Replacement series for a 91-residue minibinder against a bacterial DUF5666 domain-containing protein

The target was a DUF5666 domain-containing protein from Bacteria; the sequence used may be one domain of it. The starting design was a 91-residue minibinder.

Target sequence: MHCRSLQFVCFVVFSLLTSMAQESKAPAVLQPGAEYSGMYNFLRDGEFVQVTVEDHGNVTGFISRFGDSESDRGAFLDHFFKQGKLDGNKLSFTTQVVHGVSFEFRGTVDRGDGKKTGDEAYYVLKGTLTETATDEAKKTSSRTREVALKSFPQDMSPPRP
Starting binder sequence: MVTVRINAEDLTAEVELDNGRVFNFDLSQLSLGRPRFLAEEIDPETGERLQVFAVKYRDEDGEPMILVKAIVYDADGEPLAKAQKTVEVED

Computed backbone of the complex, before any changes:
């Protein structure tokens, strides 16, 4: 989702008011923070977090990660968000439990080293990531680490039919 | 319901929805270790949202692999369906 070409299109449309039909593609009406939607690095190469900003500060998505056990060898695990919220640039989410593991992120969406929208690391999820694991004895352990999860480059191509 | 099919020789993927809609993707530009967001499609009648992802990676044996993942969400953002496929590819 991108509002970037809308502003350019709007200037063209304004100068040619009688041809508004050519500029009538659905407006890029983005909810606040929609520009933060995208894929972010997770902890290991090939892993990612999908963040999708919805209406009313709601955030959906999931973490795609490799499993840690021999029974998970060669498999990606999908930890869908149980809850996700965006308030300004403050982002938090928790995930469902998958194979005894869940995650919580609390932090902000910051600008990173990328120079323009769609570049690698234009945004960074900076904050704390807490991993909670429950073993077979039903003992719960948690590990918290500071993270800076960089955005992947965005494809600016139109959606395929 | 959603279905994912991959042609490893052509490096293409096909994602089919239960309403018969089919989407095709070129996988030839994937870079190792760098996931890509291939598509988002929203059904204007139901608000259901398809998202398609792809990852080129090396498995534990060092073999180059491609994963394609398709997720369908309902209009409220809850997952309705998921499919994925992994194939071995050439370096």

Everything reported here was computed, not measured: the structures are models, and each outcome rests on a prediction model's score for the interface rather than on an assay. Whether any of these designs binds in reality is unknown.

In the starting model, binder strands 4, 5 and 6 and nearby loops covered a largely beta-stranded face of the target. At the center, binder F53 packed on target M39, F48, Q50 and F62, with V55 on G46 and F48. Binder P35 and F37 lay toward M39, while Y57, L67, I71, Y73 and P79 met the target aromatics F66, F76, F62 and F80. Charged pairs ringed this greasy middle: binder R34 with target E120, R36 with D155, R49 with E54, E60 with R73, and both K69 and K82 with D78. Binder Q51 hydrogen-bonded to T52. Each step below was compared with the best design so far, called the template.

1. The first replacement was L to F at position 67, in strand 6. Once it was in the sequence, affinity was predicted to be lower, and the template stayed as it was. L67 had packed on target F76, and F67 still did. The larger aromatic ring may simply have been a poorer fit beside F76, although the contacts themselves do not show why.

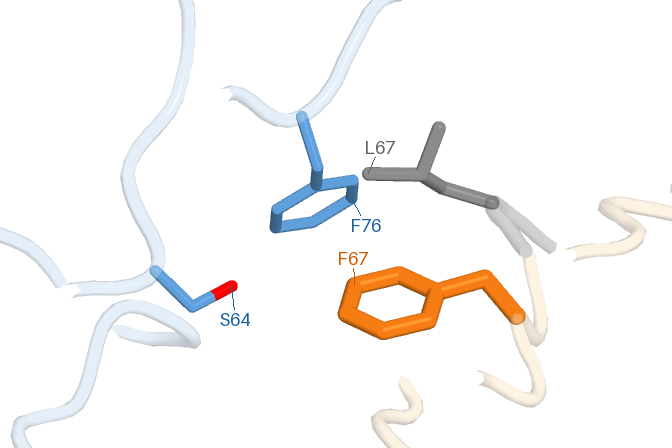
Close-up of L67F, with the old side chain in gray, the new one in orange and target residues S64 and F76 in blue. These views use one predicted model apiece and draw its polar contacts as dashes; the text counts only contacts that most of the models share.

2. The next replacement was F to T at position 53, in the middle of strand 5. With it engineered in, the target was expected to find the binder a far looser partner, so the template was kept. F53 had packed on target M39, F48, Q50 and F62; T53 reached only M39 and F48. Threonine is smaller and more polar, and probably left much of this greasy patch uncovered.

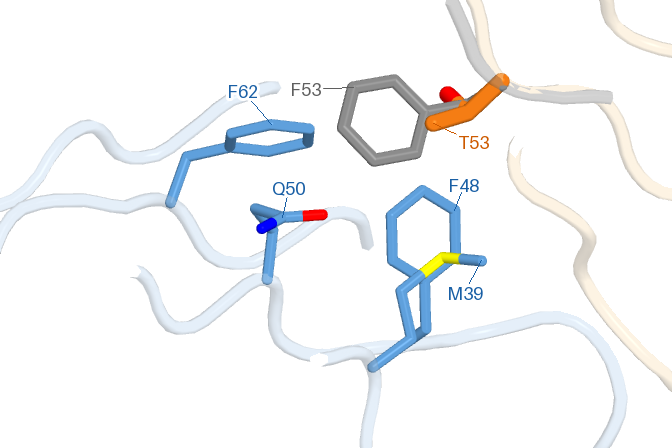
Close-up of F53T, with target residues M39, F48, Q50 and F62.

3. Step 3 made the replacement F to Y at position 25, in strand 3. With it in place, the target was predicted to be engaged about as well as by the template, which was retained. F25 had made only slight contact with target R160, whereas Y25 packed on P159. The model also lost the salt bridge between binder R49 and target E54. An edge position with so little contact at the outset probably had little to lose or gain.

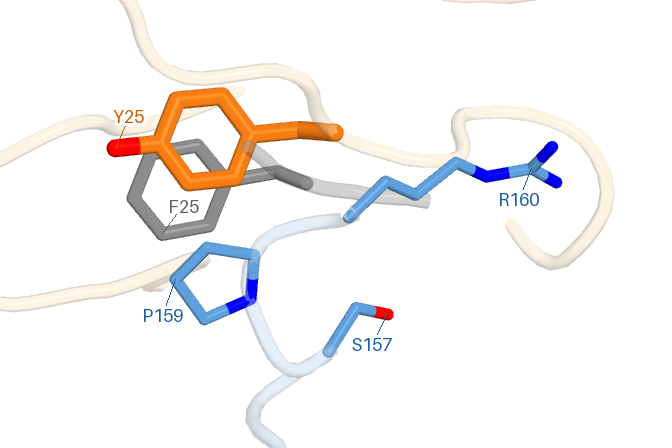
Close-up of F25Y, with target residues S157, P159 and R160.

4. Step 4 made the replacement R to W at position 36, in strand 4. With tryptophan swapped in, the binder was modelled as binding much like the template, which did not change. R36 had formed a salt bridge with target D155; W36 only grazed M39, D155 and M156. Losing the charged pair carried no clear predicted cost, which suggests that it contributed little.

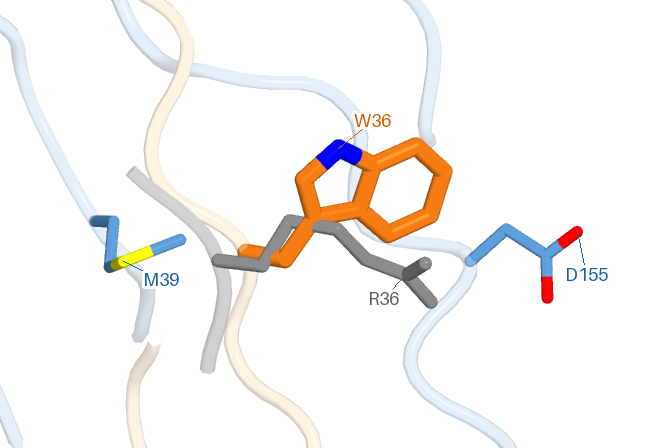
Close-up of R36W, with target residues M39 and D155.

5. Three replacements were made together: R to V at position 36, R to A at position 49 and F to M at position 53. Once all were in the sequence, affinity was predicted to be lower, and the template stood. V36 and A49 gave up the salt bridges to target D155 and E54, and M53 kept F48 and F62 but not M39 or Q50. The binder also shifted in the model. The loss probably reflects a thinner interface overall, but the three changes cannot be separated.

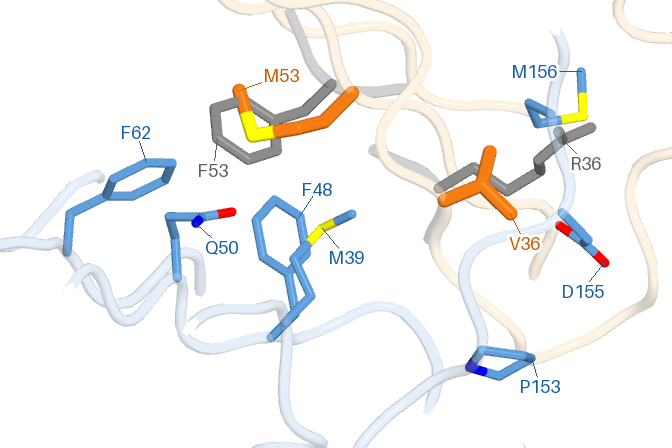
Close-up of R36V and F53M, with target residues M39, F48, Q50, F62, P153, D155 and M156.

6. Step 6 made the replacement Q to L at position 51, in strand 5. The target was expected to find this version a far looser partner, and the template was kept. Q51 had hydrogen-bonded to target T52; L51 cannot do so through its side chain, and it made only slight contact with P159. The salt bridges from binder R36 and R49 disappeared too. Loss of a polar partner for T52 is a plausible reason.

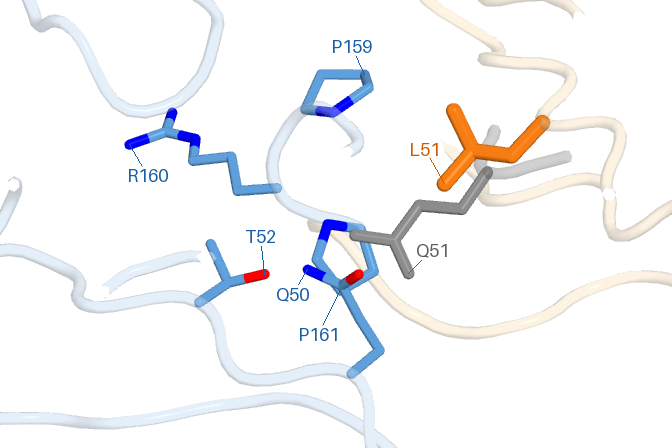
Close-up of Q51L, with target residues Q50, T52, P159, R160 and P161.

7. Step 7 returned to position 67 in strand 6, with the replacement L to N. With it in place, the target was predicted to be engaged better than by the template, and N67 was carried forward. Like L67, N67 packed on target F76, while binder V55 and K69 now reached F76 as well. A compact, polar side chain may suit this spot better than a greasy one.

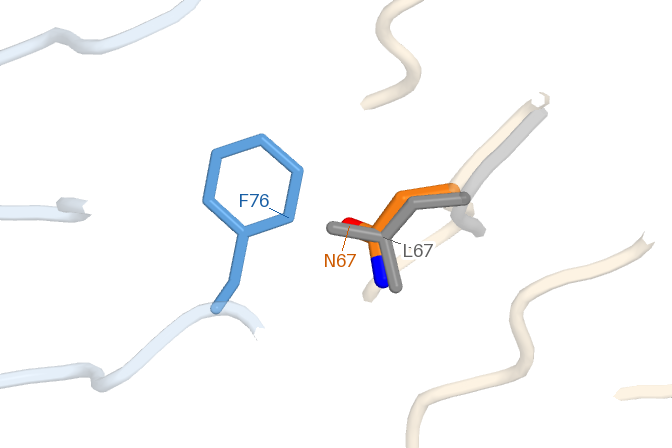
Close-up of L67N, with target residue F76.

8. Step 8 made the replacement E to I at position 40, in strand 4. With isoleucine swapped in, the binder was predicted to end up weaker, and the template remained in use. E40 had only brushed target P158, and I40 had no steady contact with the target. So small a change in contacts does not explain the result.

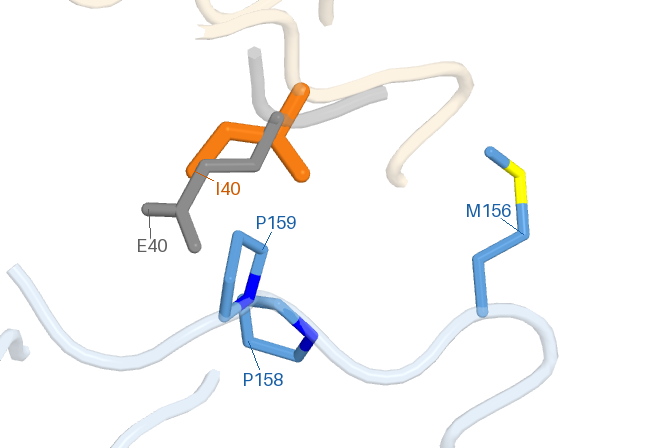
Close-up of E40I, with target residues M156, P158 and P159.

9. Step 9 made the replacement F to L at position 37, in strand 4. Once it was in the sequence, affinity was predicted to be about unchanged, and F37 was kept. F37 had packed on target M39, while L37 packed on M156 instead. One greasy side chain had replaced another and found a different greasy neighbor, which may be why little changed.

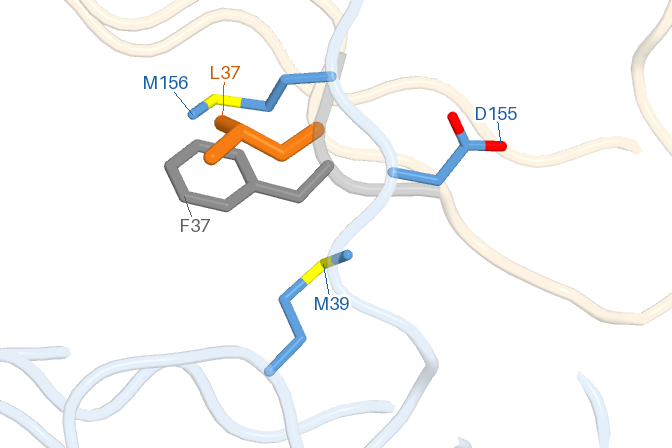
Close-up of F37L, with target residues M39, D155 and M156.

10. Three replacements were combined: R to D at position 49, F to M at position 53 and P to M at position 79, in a loop. The target was expected to find the result a far looser partner, and the template was kept. D49 lost the salt bridge to target E54, M53 no longer packed on M39 or Q50, and M79 still packed on F80. The binder's placement shifted. Setting one acid near another probably hurt, though no single change can be held responsible.

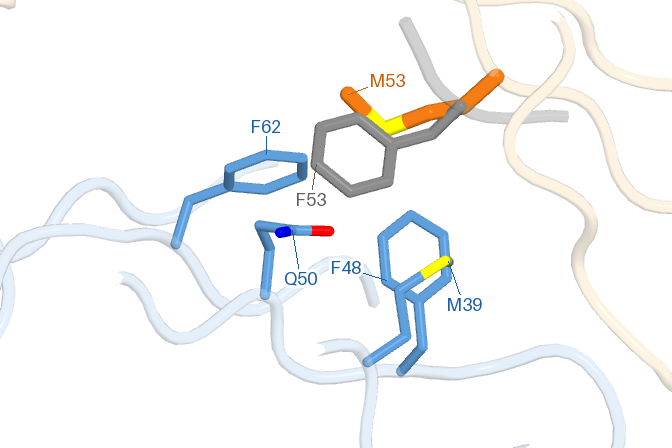
Close-up of F53M, with target residues M39, F48, Q50 and F62.

11. Another three were combined: P to Q at position 35, in a loop, R to E at position 49 and F to W at position 53. With them in place, the target was predicted to be engaged far worse than by the template, which was retained. The model no longer placed the binder reliably, so its new contacts cannot be read. P35 and F53 had both covered target M39 and F48, and R49 had paired with E54. Disturbing greasy cover and charge together may have been too much, but the shares are unknown.

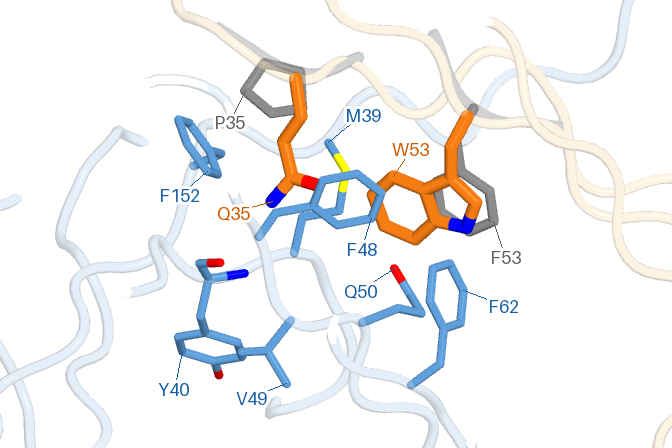
Close-up of P35Q and F53W, laid onto the earlier design's pose, with target residues M39, Y40, F48, V49, Q50, F62 and F152.

12. Step 12 made the replacement K to Y at position 82, in strand 7. With tyrosine swapped in, the binder was predicted to end up stronger, and Y82 was carried forward. K82 had packed on target D78 and F80 and formed a salt bridge with D78. Y82 kept the packing and exchanged the salt bridge for a hydrogen bond to D78. Its aromatic ring probably suits F80 while its hydroxyl still serves the acid.

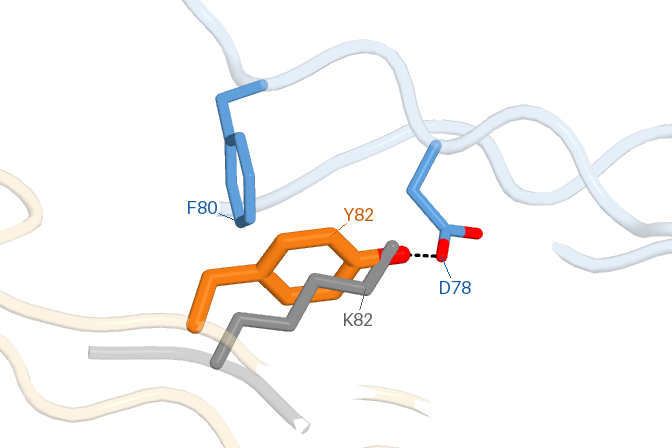
Close-up of K82Y, with target residues D78 and F80.

13. Three replacements were made at once: Q to M at position 51, I to V at position 71, in strand 6, and L to A at position 80, in strand 7. Once they were in the sequence, affinity was predicted to be about unchanged, and none was kept. Q51 had only lightly touched target Q50 and T52 in this template, and M51 packed on P158. V71 kept F80 but lost F62, and position 80 had no steady contact before or after. Small gains and losses may have cancelled.

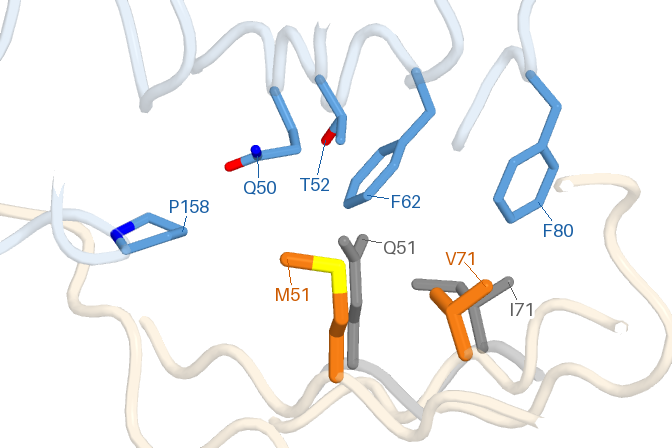
Close-up of Q51M and I71V, with target residues Q50, T52, F62, F80 and P158.

14. Three more were combined: F to M at position 37 and A to H at position 39, both in strand 4, and P to I at position 79. The target was expected to find this version a tighter partner, and all three were carried forward. M37 made lighter contact than F37, which had packed on target M39, Q50, S157 and P158. H39 only brushed R160, and I79 packed on F80 as P79 had. Elsewhere, binder R49 gained packing on T52 and Y73 on T60. These contacts do not clearly explain the gain, nor show which replacement brought it.

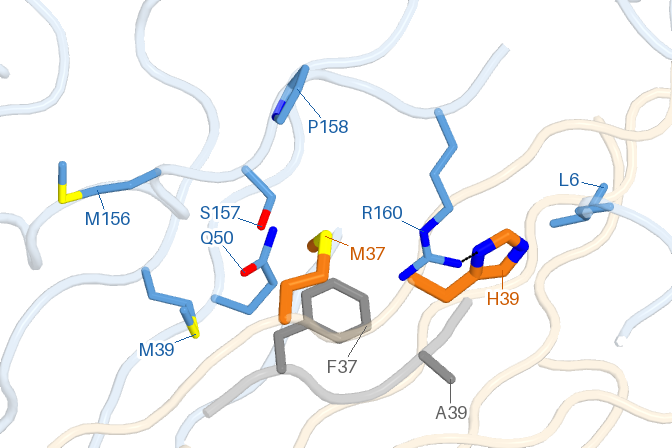
Close-up of F37M and A39H, with target residues L6, M39, Q50, M156, S157, P158 and R160.

15. Step 15 made the replacement Y to W at position 57, in strand 5. With it in place, the target was predicted to be engaged about as well as by the template, and Y57 was kept. Both side chains packed on target F66 and F76, but W57 lost the hydrogen bond that Y57 made to the backbone of G74. The shared aromatic packing probably matters most here.

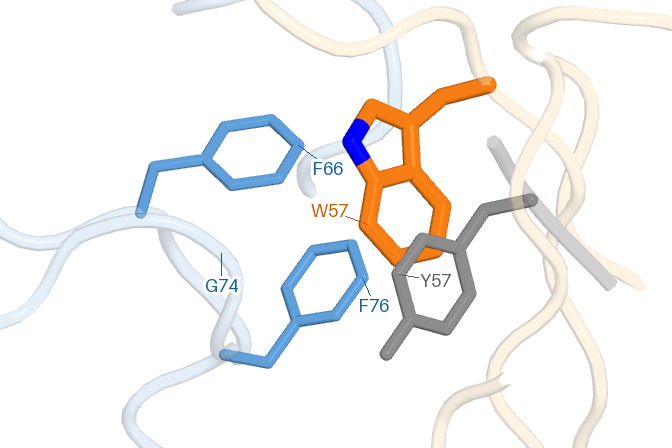
Close-up of Y57W, with target residues F66, G74 and F76.

16. Step 16 made the replacement E to D at position 60, in a loop. With aspartate swapped in, the binder was modelled as binding much like the template, which was left alone. Both acids packed on target R73 and formed a salt bridge with it. Keeping the negative charge is the likely reason that the shorter side chain sufficed.

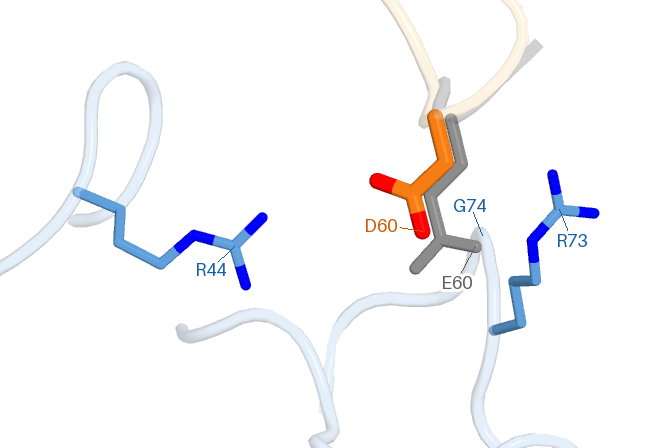
Close-up of E60D, with target residues R44, R73 and G74.

17. Step 17 made the replacement N to L at position 67, restoring the starting residue in the newer template. Once it was in the sequence, affinity was predicted to be lower, and N67 was kept. L67 still packed on target F76, but V55 lost its contact there and Y57 its hydrogen bond to the backbone of G74. This again suggests that a polar side chain suits the position better than a greasy one.

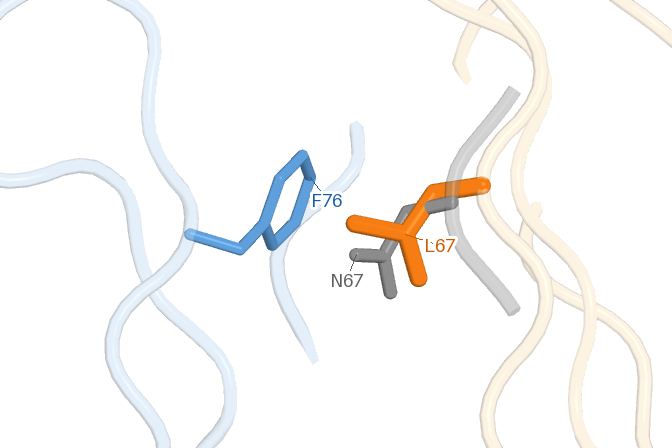
Close-up of N67L, with target residue F76.

18. Step 18 made the replacement R to G at position 36, in strand 4. The target was expected to find the binder an essentially unchanged partner, and R36 was retained. R36 had formed a salt bridge with target D155, while G36 only brushed M39. As with tryptophan here, losing the charged pair had no clear predicted cost.

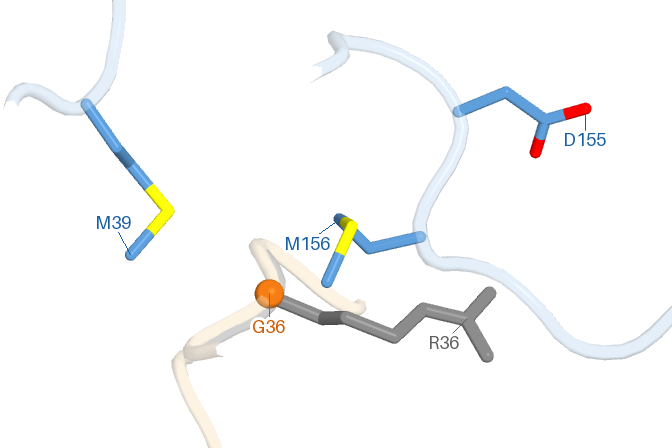
Close-up of R36G, with target residues M39, D155 and M156.

The best design overall was therefore the template left by step 14, which carries M37, H39, N67, I79 and Y82. It was predicted to bind far better than the starting design, and its modelled interface was confident.

Final binder sequence: MVTVRINAEDLTAEVELDNGRVFNFDLSQLSLGRPRMLHEEIDPETGERLQVFAVKYRDEDGEPMINVKAIVYDADGEILAYAQKTVEVED

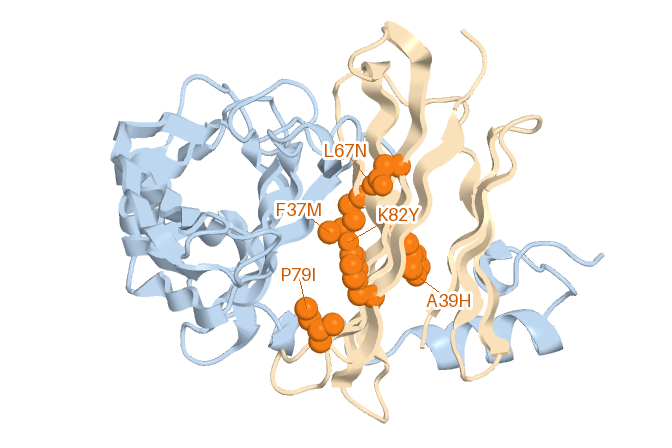
The whole final complex, with the target in pale blue, the binder in pale orange and the side chains that differ from the start shown as orange spheres.

What this target wants, as far as the predictions go, is a greasy center with well-matched polar groups around it. Position 53 carries that center: they favor phenylalanine, which covers target M39, F48, Q50 and F62. Threonine alone was far worse, and methionine and tryptophan appeared only in groups that did poorly. Position 57 should stay aromatic to face F66 and F76; tyrosine and tryptophan served about equally.

Beside F76, position 67 favors asparagine over leucine or phenylalanine. At position 82, tyrosine is favored over lysine because it can meet both F80 and the acid D78. Position 60 needs an acid for R73, and either length will do. Position 51 favors glutamine over leucine near T52, though methionine was tolerated in a mixed set. Position 49 most safely keeps arginine opposite E54: alanine, aspartate and glutamate all appeared in losing groups, so their separate costs remain unknown.

Other positions look more forgiving. Position 36 accepted tryptophan or glycine, and position 25 accepted tyrosine. Position 37 accepted leucine, while methionine there belonged to a favorable set with H39 and I79 whose credit cannot be divided. The predictions advise against shrinking the central phenylalanine, placing leucine at position 51 or isoleucine at position 40, and changing several central contacts at once.